Client: The target is Immunity protein 42, from Bacillota.

Target sequence: MIIGDKSEFAIEYELASDYGGVWMFGGICYFIKGKQIGDYELGTSLRDVMFHLHNMIRDNGKRIHEELFHLSKFELFNRLNDVLYGYKDSEYEEVGLQEMWARFDIVPRVDIFDESKVFLVEDKNQSRIVFREGISQGLRGINEAYINKGEFDRVICETYKQLDNIYDLELMKQP

Starting minibinder: MRRRRYIVRINPNGIIIIYSPDFLIVSQGGRQYFVALRIGDRRYFFYIVANDEEELLAVADLFEELVER

The two are predicted to dock like this:
Amino acid sequence: MIIGDKSEFAIEYELASDYGGVWMFGGICYFIKGKQIGDYELGTSLRDVMFHLHNMIRDNGKRIHEELFHLSKFELFNRLNDVLYGYKDSEYEEVGLQEMWARFDIVPRVDIFDESKVFLVEDKNQSRIVFREGISQGLRGINEAYINKGEFDRVICETYKQLDNIYDLELMKQP
Amino acid sequence: MRRRRYIVRINPNGIIIIYSPDFLIVSQGGRQYFVALRIGDRRYFFYIVANDEEELLAVADLFEELVER
Repeated sequence: MIIGDKSEFAIEYELASDYGGVWMFGGICYFIKGKQIGDYELGTSLRDVMFHLHNMIRDNGKRIHEELFHLSKFELFNRLNDVLYGYKDSEYEEVGLQEMWARFDIVPRVDIFDESKVFLVEDKNQSRIVFREGISQGLRGINEAYINKGEFDRVICETYKQLDNIYDLELMKQP
Repeated sequence: MRRRRYIVRINPNGIIIIYSPDFLIVSQGGRQYFVALRIGDRRYFFYIVANDEEELLAVADLFEELVER
């Protein structure tokens, strides 16, 4: 199943033939301007992805931040990465908490994304994504993409709806 | 004797994730954790605060007891 436009933003998923009931084991990845993010072939629990998407949807429309949006890609990525994933203090730790920078992290915390870091910030007109894969994924350095505002929001809502429907059906099969 | 039917995983970034058929607990930064919890037909999504791994596992044990009722 492909939701969205791979040349803009898309999510692709597929349940494994033996997907384990409510666990919903399967493949999933993002596409950002045609770039695949996440290890589709490794597989994960699509139930857990659906739970993460529920949380992300709460912040739909709330990722506008003019100051962050206009930083260089390296500064934007590093500030968010240091606050959200750093093991030591960042000079932005306090402001990151006050402004809830966790909402800019758009990767579900499941194993196929363990080497991925993907952040999204918006202005009035666009969504800006800054992202890096680990070296084992073949991507190097910090990448960026600009996509139509609201496209990420729409794609995760539809993905959540589809996965939630599958999960509801699996729950009905339980004794 | 304590029986745990949930799985604890720590990813390469040090993020703690706890899996069960009935709940998920995931680090959100600092001492805050996202929780998805199913009891019967109802689903609950909320945040908790745990000061260390021992407190976090105690919460997971509590959720496991709640879902077994």

Consultant: Every structure and outcome here reflects a computed view of the interface, not a lab measurement.

Client: In the first round, does the binder with N11Y and Y47T still hold onto the target as well as before?

Consultant: No, it is predicted to hold on less well. The binder's N11, on strand 1, only grazes target D114, while its Y47, on strand 5, hydrogen-bonds to target N55. With both changed, no reliable bound arrangement emerges. Threonine may be too short to reach N55, but neither change can be blamed alone.

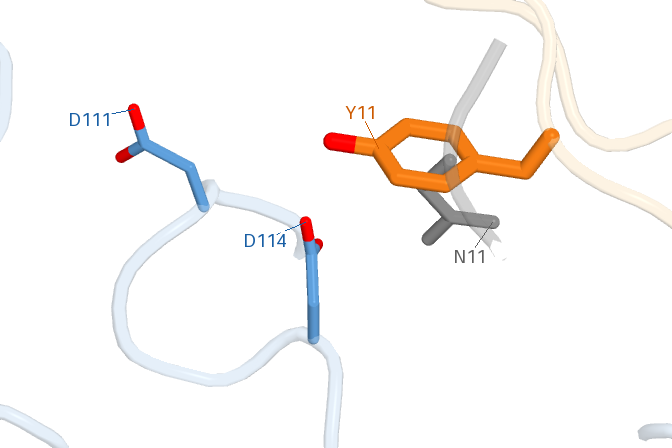
N11Y, overlaid on the earlier design's pose near target D111 and D114, with the old side chain gray, the new one orange and target residues blue. Dashes in these pictures mark polar contacts in a single prediction; the text counts only contacts that most of the models share.

Client: Does binding survive A36S intact?

Consultant: No, predicted binding weakens. A36, on binder strand 4, rests against target F51, and the serine variant cannot be placed with confidence. A polar hydroxyl probably suits that aromatic surface poorly.

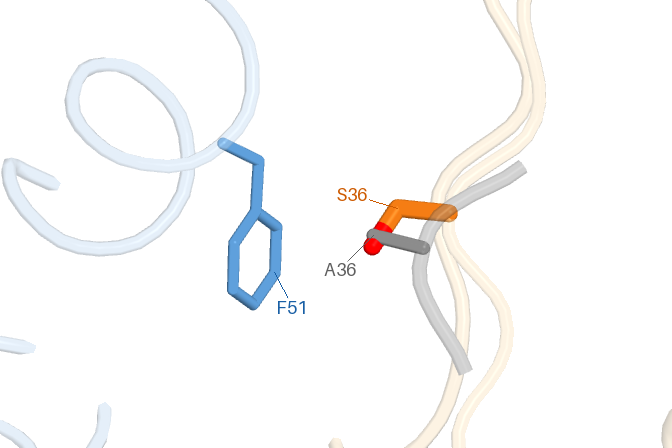
A36S beside target F51.

Client: Explain what R9K does to binding.

Consultant: It leaves predicted binding about the same. On binder strand 1, R9 lies against target D111 and forms a salt bridge with D114; lysine pairs with D111 instead. Either positive side chain seems to suit this acidic patch. The working design keeps R9.

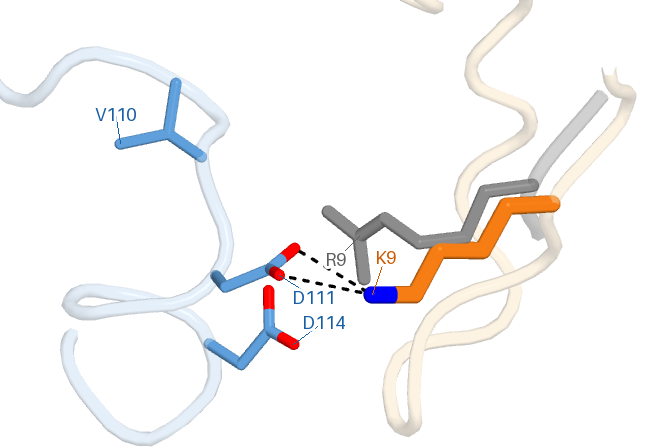
R9K with target V110, D111 and D114.

Client: Does I15D impair binding to the target?

Consultant: Yes, binding is predicted to suffer. I15, on binder strand 2, nestles against target Y85 and R109, whereas aspartate leaves the binder's placement uncertain. Although it could in principle pair with arginine, nonpolar bulk appears to matter more here.

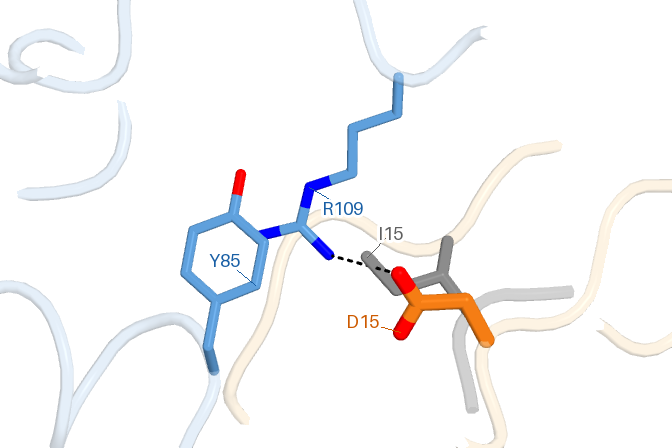
I15D with target Y85 and R109.

Client: Does the P21E variant hold on as well as before?

Consultant: Yes, and it is predicted to hold even better. In this binder loop, both proline and glutamate touch target W23 and make a backbone hydrogen bond to target R47, so the contacts don't explain the gain. P21E enters the working design.

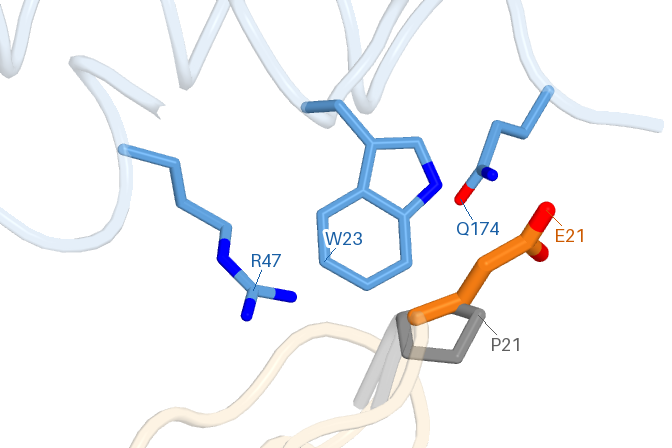
P21E with target W23, R47 and Q174.

Client: Does binding survive N13K intact?

Consultant: Yes, it is predicted to stay much the same. The binder's loop residue N13 only brushes target Y85, D114, K117 and I135. The longer lysine settles against them and hydrogen-bonds to the target backbone at F113 and S116. However, binder N11 loses contact with target D114, and binder V26 with target H52, which may offset the gains. N13 stays.

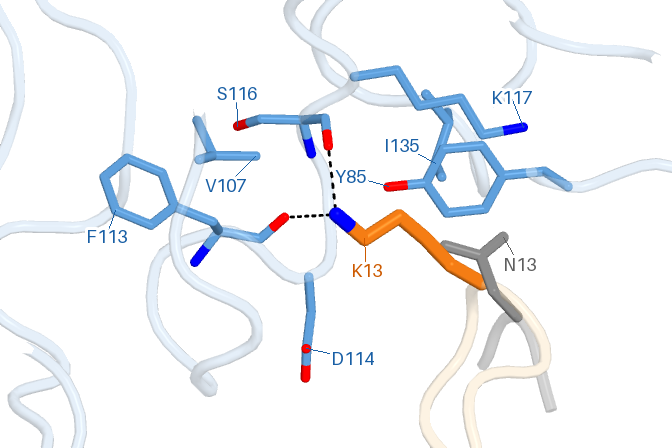
N13K among target Y85, F113, D114, S116, K117 and I135.

Client: What does F34H do to binding?

Consultant: It impairs predicted binding. F34, on binder strand 4, presses against target F51 and N55, and histidine yields no dependable model of the complex. Its smaller, more polar ring is probably a poorer partner for F51.

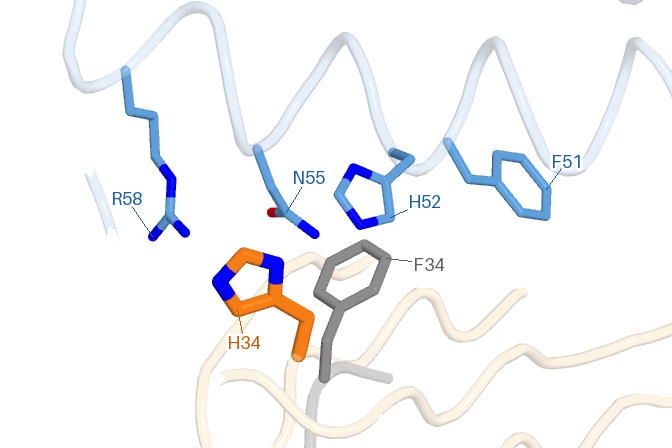
F34H with target F51, H52, N55 and R58.

Client: Does I15D impair binding now that the binder carries E21?

Consultant: Yes, modelled binding is impaired again. Isoleucine's fit against target Y85 and R109 gives way to an uncertain complex, suggesting that E21 cannot make up for losing this nonpolar contact on strand 2.

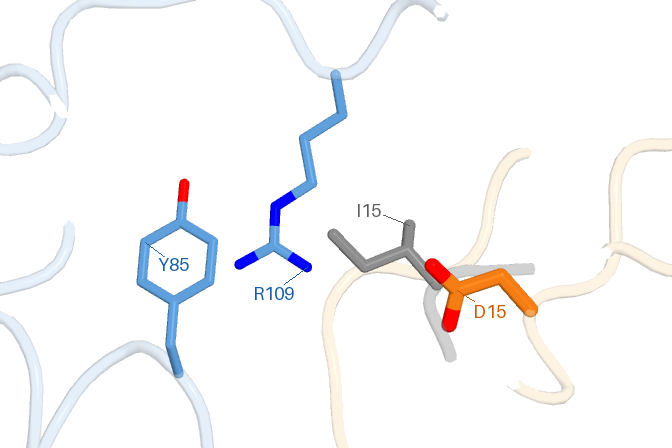
I15D beside target Y85 and R109.

Client: Does the R43H variant still hold onto the target as well?

Consultant: Yes, about as well in the prediction. R43, on binder strand 5, forms salt bridges with target D164 and D168 and leans on Y167. Histidine gives up the bridges, but touches target F51 and Y167 and hydrogen-bonds to the latter. Binder E21 also gains a hydrogen bond to target Q174. The trade looks even, and the working design keeps R43.

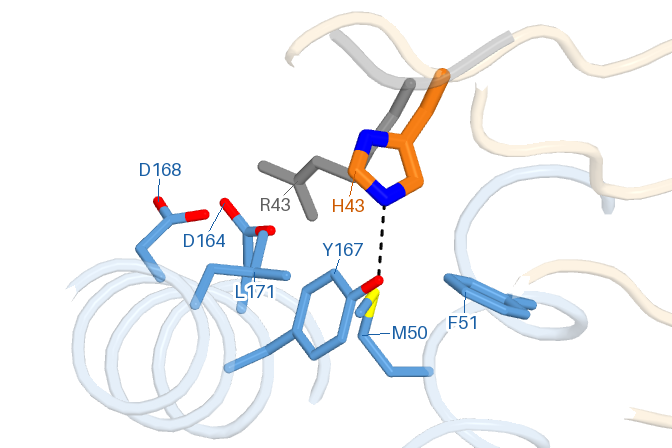
R43H with target F51, D164, Y167 and D168.

Client: Does binding survive R38F intact?

Consultant: No, it is expected to weaken. R38, on binder strand 4, lies against target L171, but with phenylalanine the binder finds no convincing placement. Leucine generally welcomes nonpolar neighbors, so the trouble may be the broad, rigid shape of the ring.

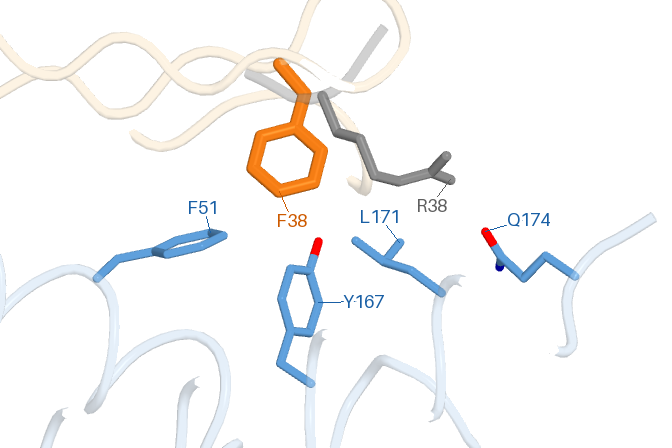
R38F with target F51, Y167, L171 and Q174.

Client: Explain what D41R and R43K together do to binding.

Consultant: They greatly enhance predicted binding. D41, in a binder loop, has no lasting target contact, whereas arginine reaches target M172. K43 preserves the salt bridges to target D164 and D168 and the contact with Y167. Elsewhere, binder E21 picks up target V22, while binder N11 loses target D114.

Swapping a negative charge for a positive one near this acidic target helix plausibly helps, but neither change appears alone, so the credit belongs to the pair. Both join the working design.

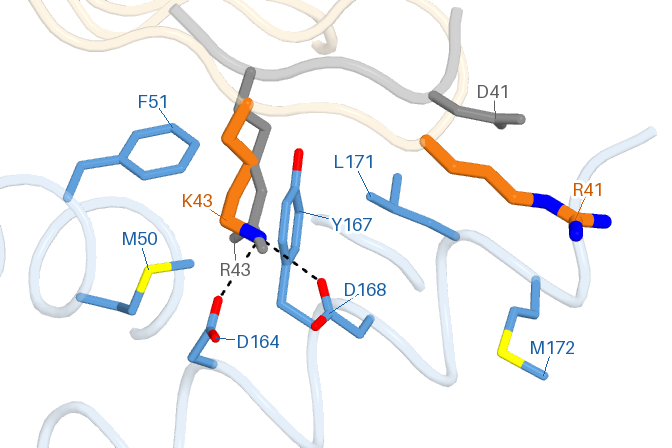
D41R and R43K with target D164, Y167, D168, L171 and M172.

Client: Does N13Y impair binding?

Consultant: Yes, computed binding is impaired. Tyrosine keeps this loop position's contact with target Y85 and its hydrogen bond to the backbone of D114, and adds target K117 and I135. Binder I17 also meets target R109, and binder R41 hydrogen-bonds to the backbone of target M172. These added contacts don't explain the decline. N13 remains.

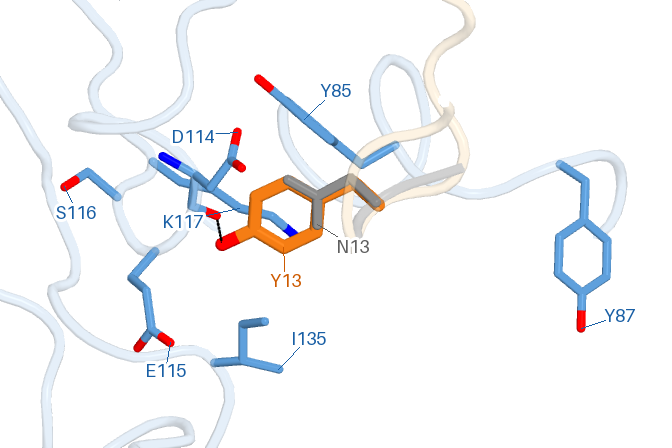
N13Y among target Y85, D114, K117 and I135.

Client: Does the F34L variant hold on as well as before?

Consultant: No, its predicted hold is weaker. Leucine on strand 4 still touches target N55 but loses F51. Taken with the histidine result, this suggests that the position needs phenylalanine's combination of reach and a nonpolar ring.

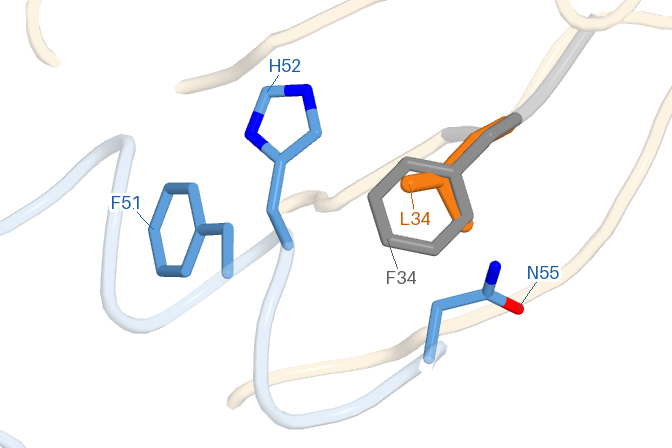
F34L with target F51, H52 and N55.

Client: Does binding survive G29Y intact?

Consultant: Yes, and it is predicted to improve. G29, on binder strand 3, has no side chain and makes no consistent contact. Tyrosine reaches target V83, L84 and L97 and hydrogen-bonds to the backbone of E93. Its ring likely covers an unused nonpolar patch while its hydroxyl finds a polar partner. The working design takes on G29Y.

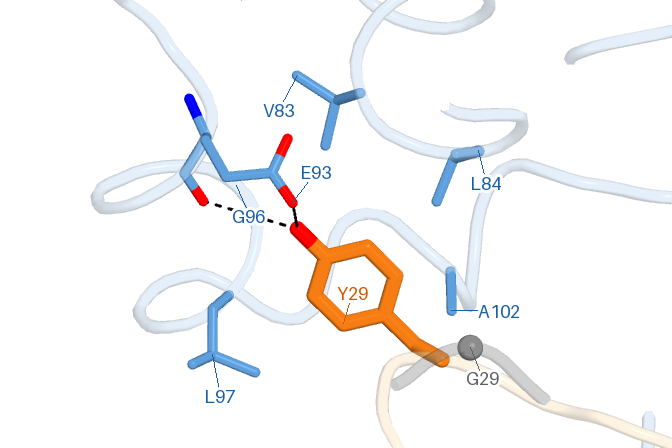
G29Y with target V83, L84, E93 and L97.

Client: What does R38V do to binding?

Consultant: It enhances predicted binding and is carried forward. Valine keeps arginine's contact with target L171. Binder Q28 gains a backbone hydrogen bond to target R109, and binder Y29 moves its hydrogen bond from the backbone of target E93 to that of V83, while now resting against E93. Compact and well suited to strands, valine may let the binder settle in a way that arginine and phenylalanine do not.

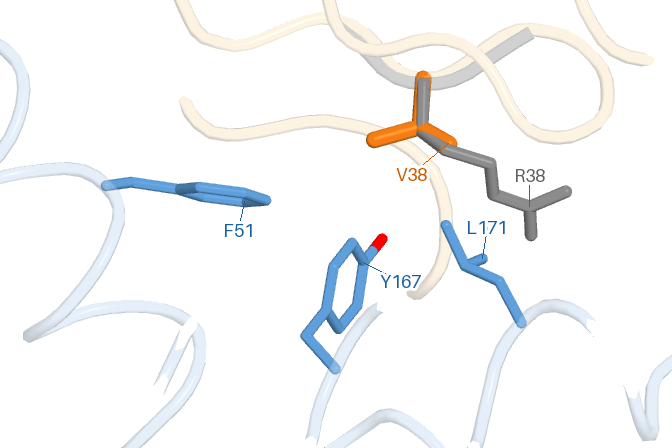
R38V with target F51, Y167 and L171.

Client: Which design comes out best overall?

Consultant: The one carrying P21E, G29Y, R38V, D41R and R43K. It is predicted to bind far better than the start, and its interface is modelled with confidence.

Final sequence: MRRRRYIVRINPNGIIIIYSEDFLIVSQYGRQYFVALVIGRRKYFFYIVANDEEELLAVADLFEELVER

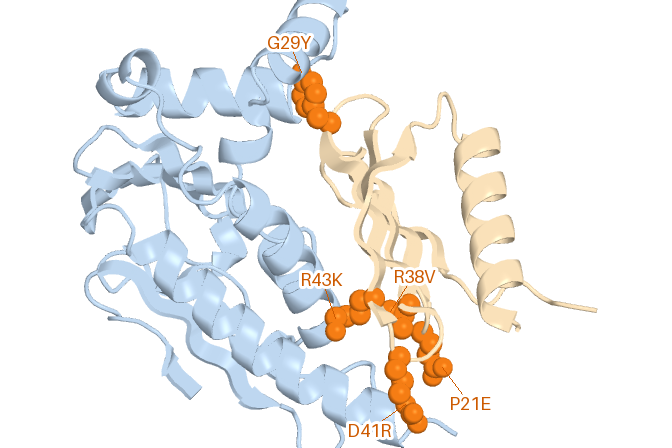
The whole final complex, with the target pale blue, the binder pale orange and side chains that differ from the start as orange spheres.

Client: So what does this target want from a binder?

Consultant: The predictions favor a nonpolar sheet face around target F51, supplied by binder L24, F34, A36 and F45, along with binder I15 against target Y85 and R109. Phenylalanine is preferred at 34 and alanine at 36. Around that core, the binder makes backbone hydrogen bonds to target R47 and R109, and its Y47 hydrogen-bonds to target N55 and R58, though no round isolates those bonds.

They also favor positive side chains facing the target's acidic patches: arginine or lysine at binder position 9, near D111 and D114, and the binder's R41 and K43 together along the helix bearing D164 and D168. Elsewhere on the binder, they prefer tyrosine at 29 for the target's V83, L84 and L97 patch, compact valine at 38 against target L171, and glutamate at 21, for reasons that remain unclear.

They disfavor making the nonpolar contacts more polar, as I15D, A36S and F34H do, shortening F34 to leucine, and combining N11Y with Y47T. Large rings need the right site: predicted binding benefits from tyrosine at 29, but suffers from tyrosine at 13 or phenylalanine at 38.